Interviewer: An isoleucine in a loop of our target, a DUF6966 domain-containing protein from Enterobacterales, meets both helices of a 64-residue minibinder.

The target sequence is: MKEEIKKLMMKIIVLLAESDEALWVNRFEWLNYCIDTHYDDALYEIKQLFGSANSFNDLILHRNGYMLKKENDELSSLQDELYSLLKKEIANRNAICGKNDI

The binder starts as: QSVEEQIAEIFFRLHRDFKRELRRIDSENPNASDETLYEKHKAAKAAFLEQVTREIEELRAAAQ

Backbone model:
Amino acid sequence: MKEEIKKLMMKIIVLLAESDEALWVNRFEWLNYCIDTHYDDALYEIKQLFGSANSFNDLILHRNGYMLKKENDELSSLQDELYSLLKKEIANRNAICGKNDI
Amino acid sequence: QSVEEQIAEIFFRLHRDFKRELRRIDSENPNASDETLYEKHKAAKAAFLEQVTREIEELRAAAQ
């Protein structure tokens, strides 16, 4: 569901902005714009953020070595929700596309 | 060395260890699916956050 994914993306953007993660804010704002213009490409690109070292999964929110415990707990929850929705939506859209007459 | 400096040292040491663990997970599972890597990274992150919290609590208790 596109609107649910955009809602989670906005919650993540707000949390990242509140935690001084400007580069990740910019990246998520761009991807959220891409949801409206190139949806299937955007879904893939967002999901790729979760797959490797030094990715979004690696992100730990802190302020000069002071871990932001509440914010990291919220981030982990949002990450899990977003990943679950992306996996479901990509699978659903692949099933639709996979039935094309080739 | 102040308690605040000790807290930052704990965090940066454990954060460095966490990043090393993620690289090890990736290198030891070169054929794992994206989903498998995601779950392993998530577990490592949860363990890291718990360990940082535990060591800081121990430090503060010892400082009192």

How are its substitutions judged?

Designer: Every structure and binding verdict here comes from computation, not experiment. Each candidate is built on and compared with the baseline, the best design so far.

Interviewer: Start with the binder substitutions Glu35Arg+Lys45Met.

Designer: On the binder's second helix, Glu35 forms a salt bridge with target Lys87, while Lys45 lies against that isoleucine, Ile60, and hydrogen-bonds to target Gln79 and the Leu59 backbone. The modelled interaction gets much weaker, with no reliable placement of the binder. Arginine may repel Lys87, and methionine cannot replace lysine's hydrogen bonds, but either could be responsible.

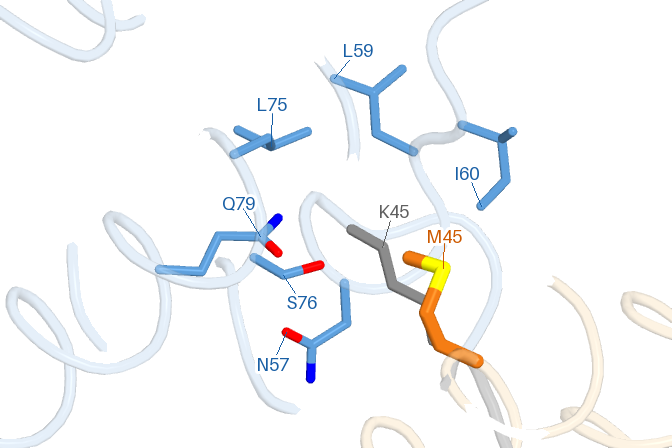
Lys45Met is overlaid on the baseline pose, with the old side chain gray, the new one orange, and target residues including Leu59, Ile60 and Gln79 blue. In every panel, a dashed line is a polar contact in that particular model; a bond that most other predictions lack is treated as absent in the text.

Interviewer: What about Tyr38Asn, on the same helix?

Designer: Tyr38 rests against target Phe50, Asn57 and Tyr83 and hydrogen-bonds to Asp80. Predicted affinity falls sharply. Asparagine keeps contact with Tyr83 and hydrogen-bonds to Asn57, but loses Phe50 and Asp80. It is probably too short to span this partly aromatic patch.

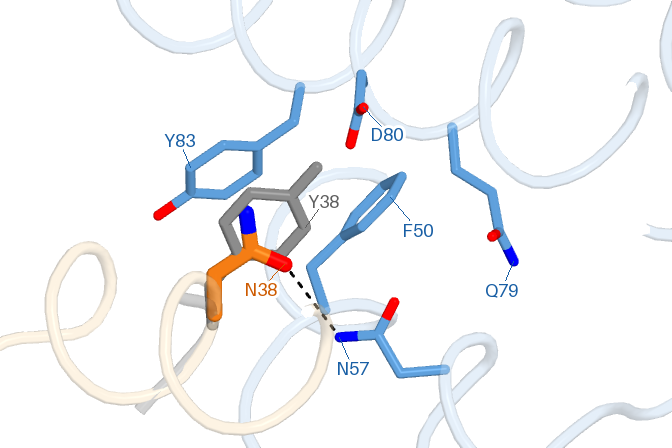
Tyr38Asn is shown with target Phe50, Asn57, Asp80 and Tyr83.

Interviewer: And Phe11Ser, on the first helix?

Designer: Phe11 nestles among the target's loop residues Ile60, His62, Gly65 and Met67. This candidate is far inferior by the score, and no trustworthy complex emerges. A small polar serine presumably leaves that largely nonpolar surface uncovered.

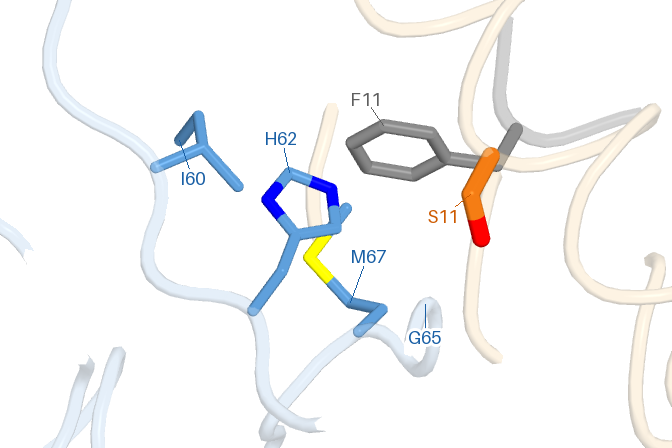
Phe11Ser appears beside target Ile60, His62, Gly65 and Met67.

Interviewer: How does Phe11Trp compare?

Designer: It replaces the same ring against the same loop, and is predicted to weaken binding greatly. The binder's position is too uncertain to read contacts from. Since tryptophan is also aromatic, I infer that size and shape matter here.

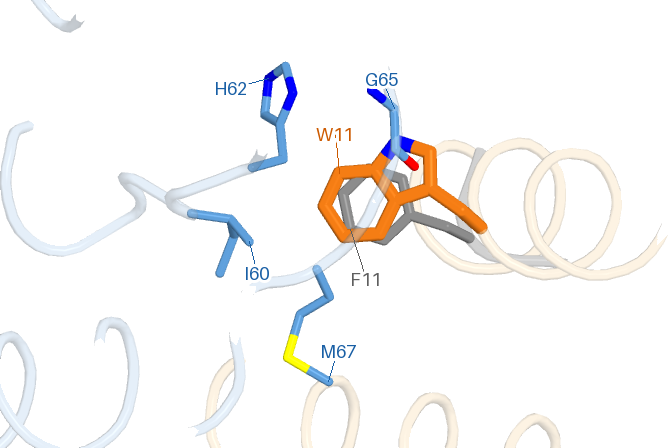
Target Ile60, His62, Gly65 and Met67 surround Phe11Trp.

Interviewer: What does Phe48Ile do?

Designer: Phe48 reaches target Ile60 from the second helix. The modelled interaction gets weaker, so the starting design remains the baseline. The new isoleucine only grazes Ile60, probably for lack of reach. Binder Ala8 and Leu49 pick up contacts with the target loop, but binder Phe12 loses its hold there.

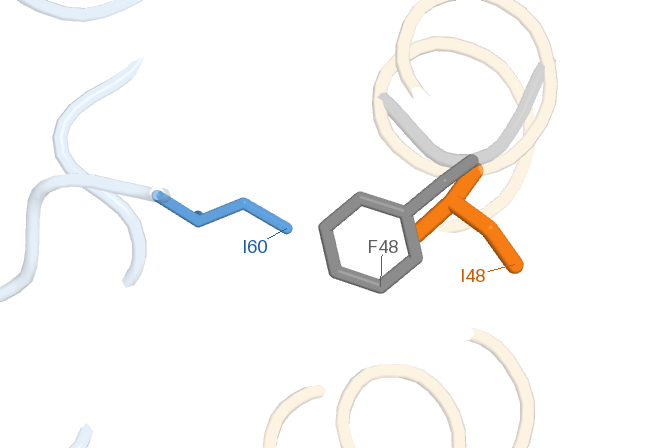
Phe48Ile is drawn with target Ile60.

Interviewer: And its neighbor, Leu49Arg?

Designer: Leu49 touches target Met67 and Asn72. Predicted affinity rises, and this becomes the baseline. Arginine keeps both contacts, adding a salt bridge to target Asp73 and a hydrogen bond to the Lys69 backbone. Its long stem seems to stand in for leucine while its flat, charged tip reaches further. Elsewhere, binder Lys45 switches its backbone partner from target Leu59 to Asn57.

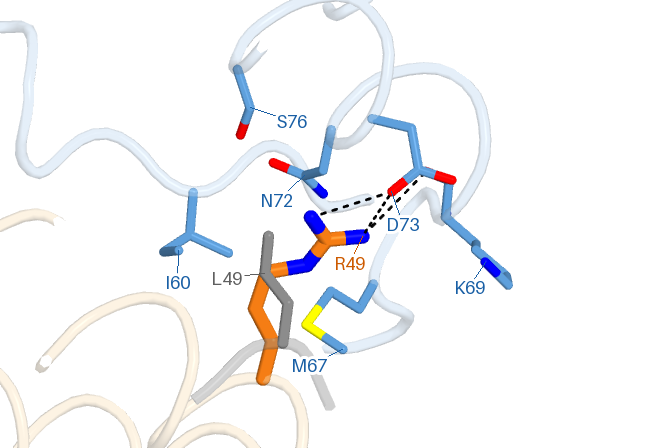
Leu49Arg is shown with target Met67, Lys69, Asn72 and Asp73.

Interviewer: What happens with Arg49Lys?

Designer: The arginine spans target Met67, Lys69, Asn72 and Asp73, and lysine is inferior by the score. It retains Met67 and the Asp73 salt bridge and gains a hydrogen bond to target Ser76, but loses Asn72 and the Lys69 backbone. Positive charge alone apparently does not reproduce what arginine offers.

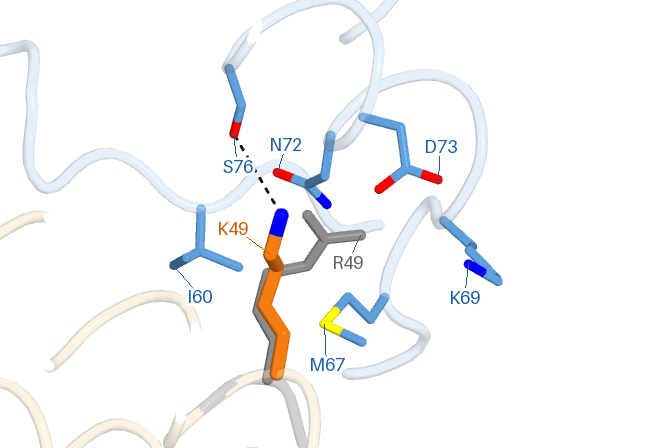
Arg49Lys appears with target Met67, Lys69, Asn72, Asp73 and Ser76.

Interviewer: Take Glu4Arg+Phe11Tyr+Glu35Ser.

Designer: Glu4, early in the first helix, leans on target Tyr66 and makes a backbone hydrogen bond with it. Phe11 sits against the Ile60 loop, and Glu35 pairs with target Lys87. Together the substitutions are predicted to weaken binding severely, leaving no dependable pose. An extra hydroxyl may fit poorly at position 11, and serine cannot form the salt bridge, but no single cause is isolated.

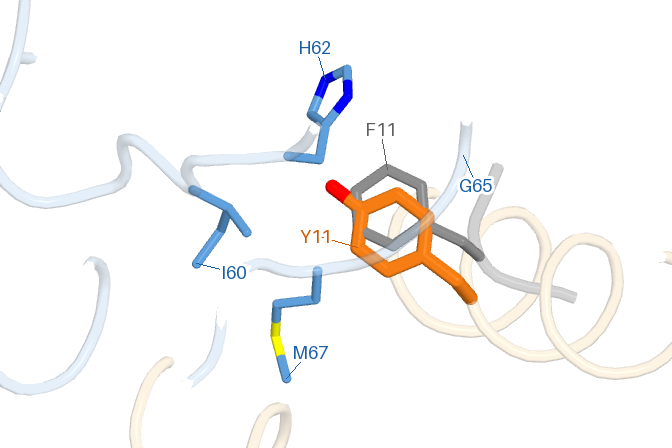
Phe11Tyr is drawn among target Ile60, His62, Gly65 and Met67.

Interviewer: How about Asp26Leu+Tyr38Phe+Arg49Gly?

Designer: Asp26, on the first helix, hydrogen-bonds to the backbone of target Ala53. Tyr38 bonds to target Asp80, and Arg49 to target Asp73 and Lys69. Predicted affinity falls steeply, and the binder cannot be placed with confidence. Each substitution removes a bonding group, and glycine may also loosen the helix, so several explanations remain open.

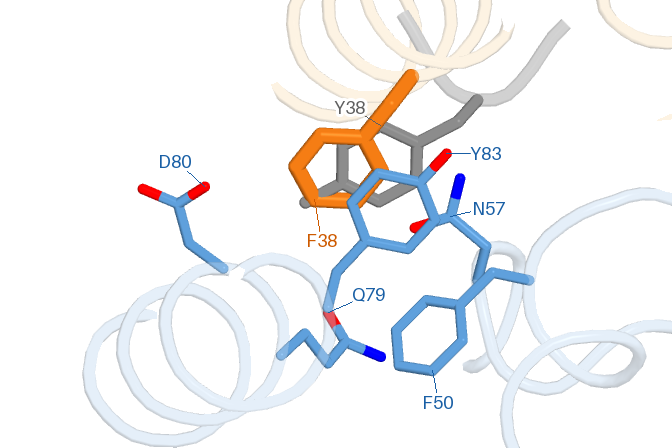
Tyr38Phe is shown beside target Phe50, Asn57, Asp80 and Tyr83.

Interviewer: And Asp34Gln+Glu35Asp?

Designer: In the baseline, these second-helix acids form salt bridges with target Lys47 and Lys87, respectively. The modelled interaction gets stronger, and both substitutions join Arg49 in the baseline. Gln34 hydrogen-bonds to the side chain and backbone of Lys47, and rests against it and target Tyr83. Asp35 keeps the Lys87 bridge and adds a hydrogen bond to Tyr83. This richer network plausibly explains the gain, though neither substitution is tested alone.

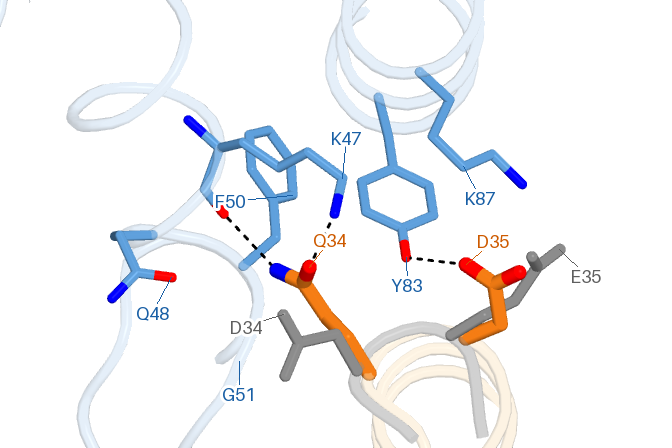
Asp34Gln+Glu35Asp appears with target Lys47, Tyr83 and Lys87.

Interviewer: What comes of Phe12Leu+His41Phe+Val52Ile?

Designer: Phe12, on the first helix, covers target His62, Asn64 and Gly65. On the second, His41 touches target Ser52 and hydrogen-bonds to Asp58, while Val52 meets target Met67. By the score, the candidate is far inferior. Leu12 finds no lasting contact, Phe41 touches target Ser52 and Asn57 without the Asp58 bond, and Ile52 stays on Met67. Binder Glu4 and Asp26 also lose hydrogen bonds. Positions 12 and 41 are plausible suspects, but their effects cannot be separated.

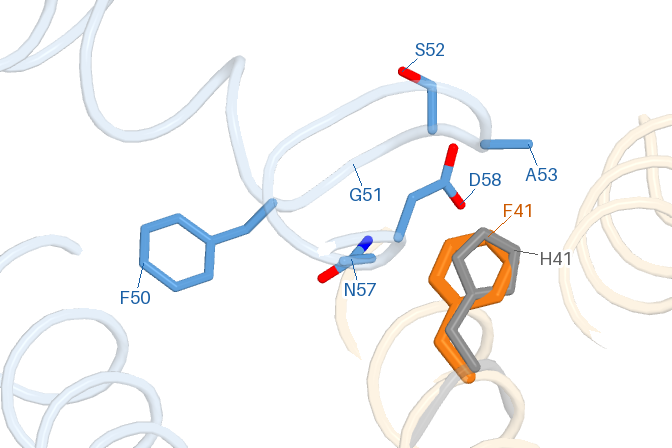
His41Phe is drawn with target Ser52, Asn57 and Asp58.

Interviewer: What about Arg49Phe?

Designer: Arg49 lies along target Met67 and Asn72 and bonds to Lys69 and Asp73. Predicted affinity is about unchanged, and the baseline keeps arginine. Phenylalanine gives up the polar bonds but touches target Ile60 as well as Met67 and Asn72. Extra nonpolar contact may compensate, and a broad, flat end group could be what both residues offer over leucine and lysine.

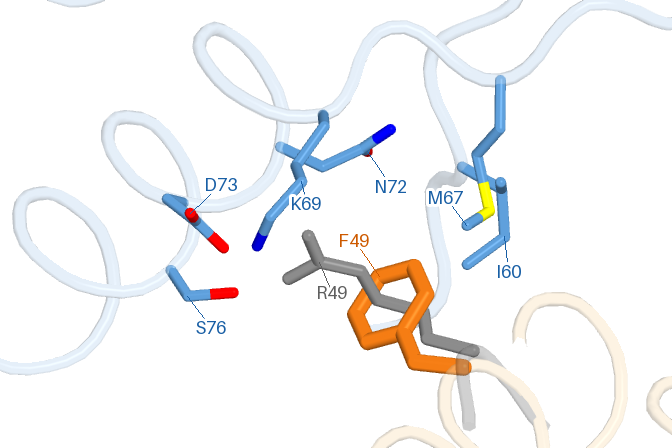
Arg49Phe is shown with target Ile60, Met67, Asn72 and Asp73.

Interviewer: And Arg23Val?

Designer: Arg23, on the first helix, only brushes target Ala53. The modelled interaction holds roughly steady, and the baseline stands. Valine brushes Ala53 just as lightly, suggesting that this position contributes little.

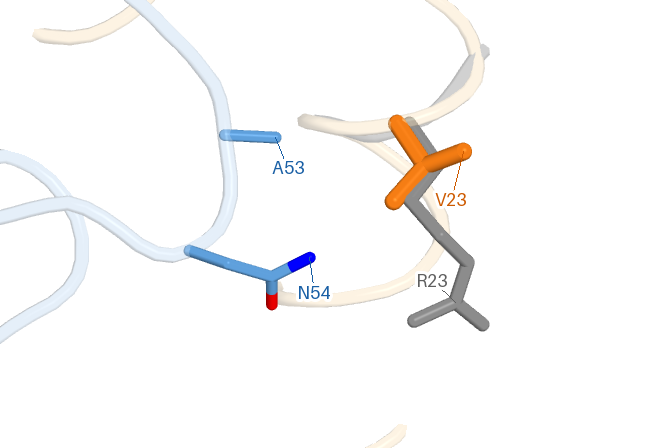
Arg23Val appears near target Ala53 and Asn54.

Interviewer: How does Glu5Ile fare?

Designer: Glu5, near the start of that helix, has marginal contact with target Tyr66. The candidate is about level by the score and is not carried forward. Isoleucine hardly reaches Tyr66 either, so its nonpolar surface probably has little to cover.

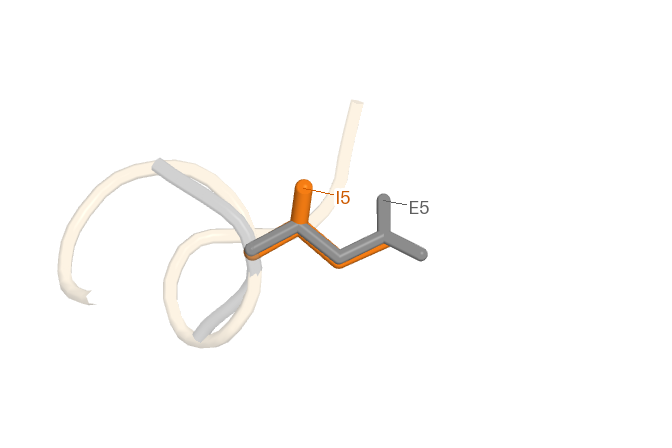
Glu5Ile is shown with no target residue close enough to draw.

Interviewer: Consider Phe11Leu+Asp26Trp.

Designer: Phe11 contacts target Ile60, His62, Gly65 and Met67, and Asp26 bonds to the target's Ala53 backbone. The pair is predicted to weaken binding greatly, and no credible arrangement emerges. Leucine may not fill the ring's space, while tryptophan puts bulk in place of a small polar group. Either or both could matter.

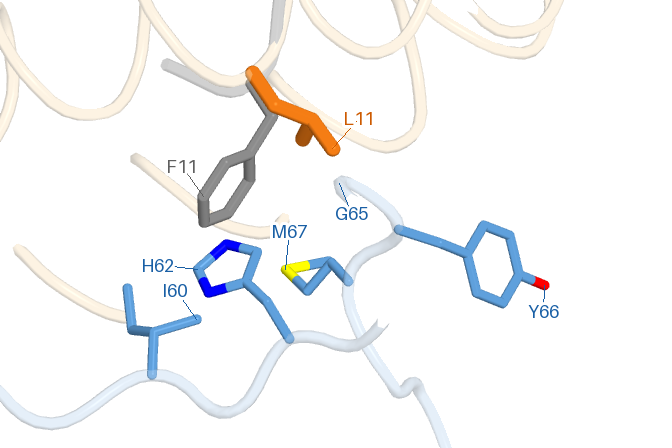
Phe11Leu is drawn with target Ile60, His62, Gly65, Tyr66 and Met67.

Interviewer: What happens with Phe12Tyr+Phe18Tyr+Arg23Val?

Designer: All lie on the first helix. Phe12 covers target His62, Asn64 and Gly65, Phe18 rests on target Asp58 and Ile60, and Arg23 skims target Ala53. This candidate is superior by the score and becomes the baseline. Both tyrosines preserve the ring contacts and add hydrogen bonds to the target backbone, Tyr12 to Gly65 and Tyr18 to Asp58. Val23 remains peripheral. Because Arg23Val alone changes little, the tyrosines probably supply the gain, with their shares unknown. Loops often leave backbone groups free for such bonds.

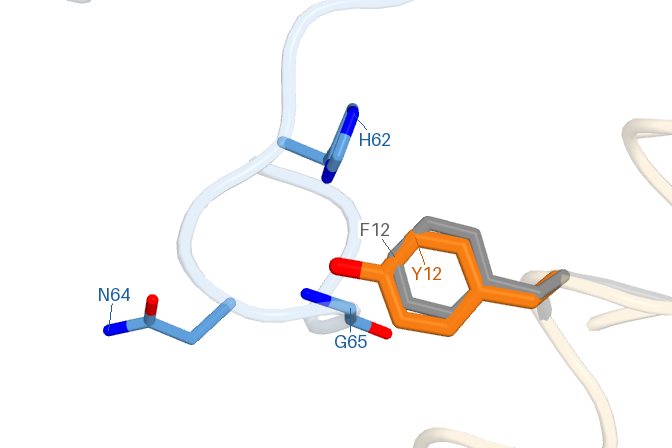
Phe12Tyr appears beside target His62, Asn64 and Gly65.

Interviewer: And Gln34Lys+Tyr38Ile+Arg49Asp?

Designer: Gln34 engages target Lys47 and Tyr83, Tyr38 spans the target patch around Phe50 and Asp80, and Arg49 reaches from target Ile60 to Asp73. The modelled interaction gets far weaker, with no convincing pose, so none is kept. Lysine near Lys47 and aspartate near Asp73 would bring like charges together, and isoleucine lacks tyrosine's ring and hydroxyl. Any of these could contribute.

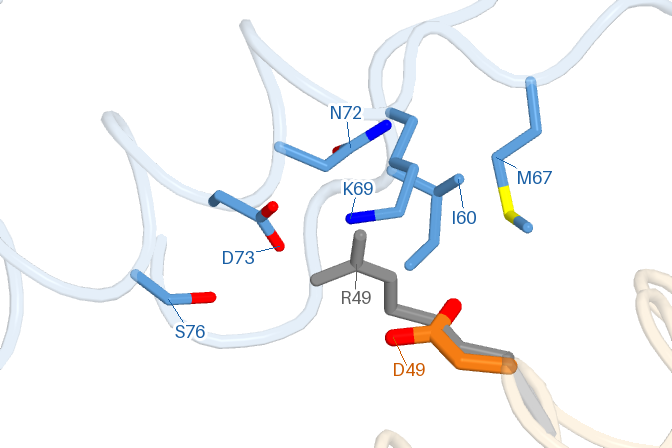
Arg49Asp is overlaid on the baseline pose with target Ile60, Met67, Lys69, Asn72 and Asp73.

Interviewer: Which design is best overall?

Designer: The one carrying Phe12Tyr+Phe18Tyr+Arg23Val+Asp34Gln+Glu35Asp+Leu49Arg. It is far superior to the start by the score, and its interface is predicted with confidence.

Its sequence is: QSVEEQIAEIFYRLHRDYKRELVRIDSENPNASQDTLYEKHKAAKAAFREQVTREIEELRAAAQ

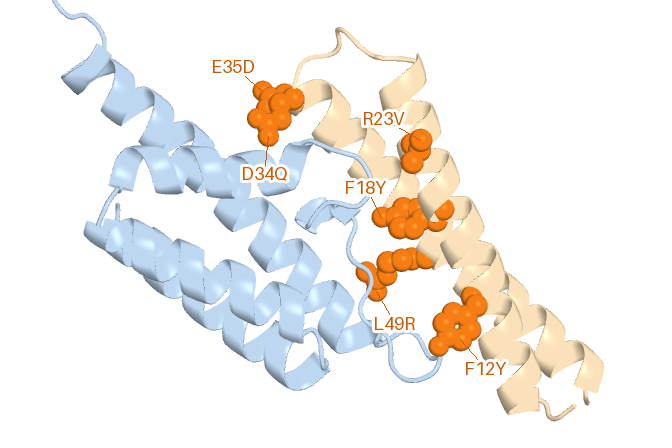
The whole final complex shows the target in pale blue and the binder in pale orange, with side chains that differ from the start as orange spheres.

Interviewer: So what does this target want from a binder?

Designer: The predictions favor aromatic rings along the target loop from Ile60 to Met67. That means phenylalanine at binder positions 11 and 48, and tyrosines at 12 and 18, where a ring can also bond to the target backbone. Binder Tyr38 suits the patch formed by target Phe50, Asn57, Asp80 and Tyr83.

Around those rings, they favor the binder pair Gln34 and Asp35 facing target Lys47, Tyr83 and Lys87, and arginine or phenylalanine at binder position 49. The hydrogen bonds from binder Asp26, His41 and Lys45 look worth keeping, although that evidence comes only from combined substitutions. Positions 5 and 23 appear tolerant.

The predictions disfavor serine or tryptophan at binder position 11, asparagine at 38, isoleucine at 48 and lysine at 49. Less directly, they argue against positive charges facing target Lys47 and Lys87, or a negative one facing target Asp73.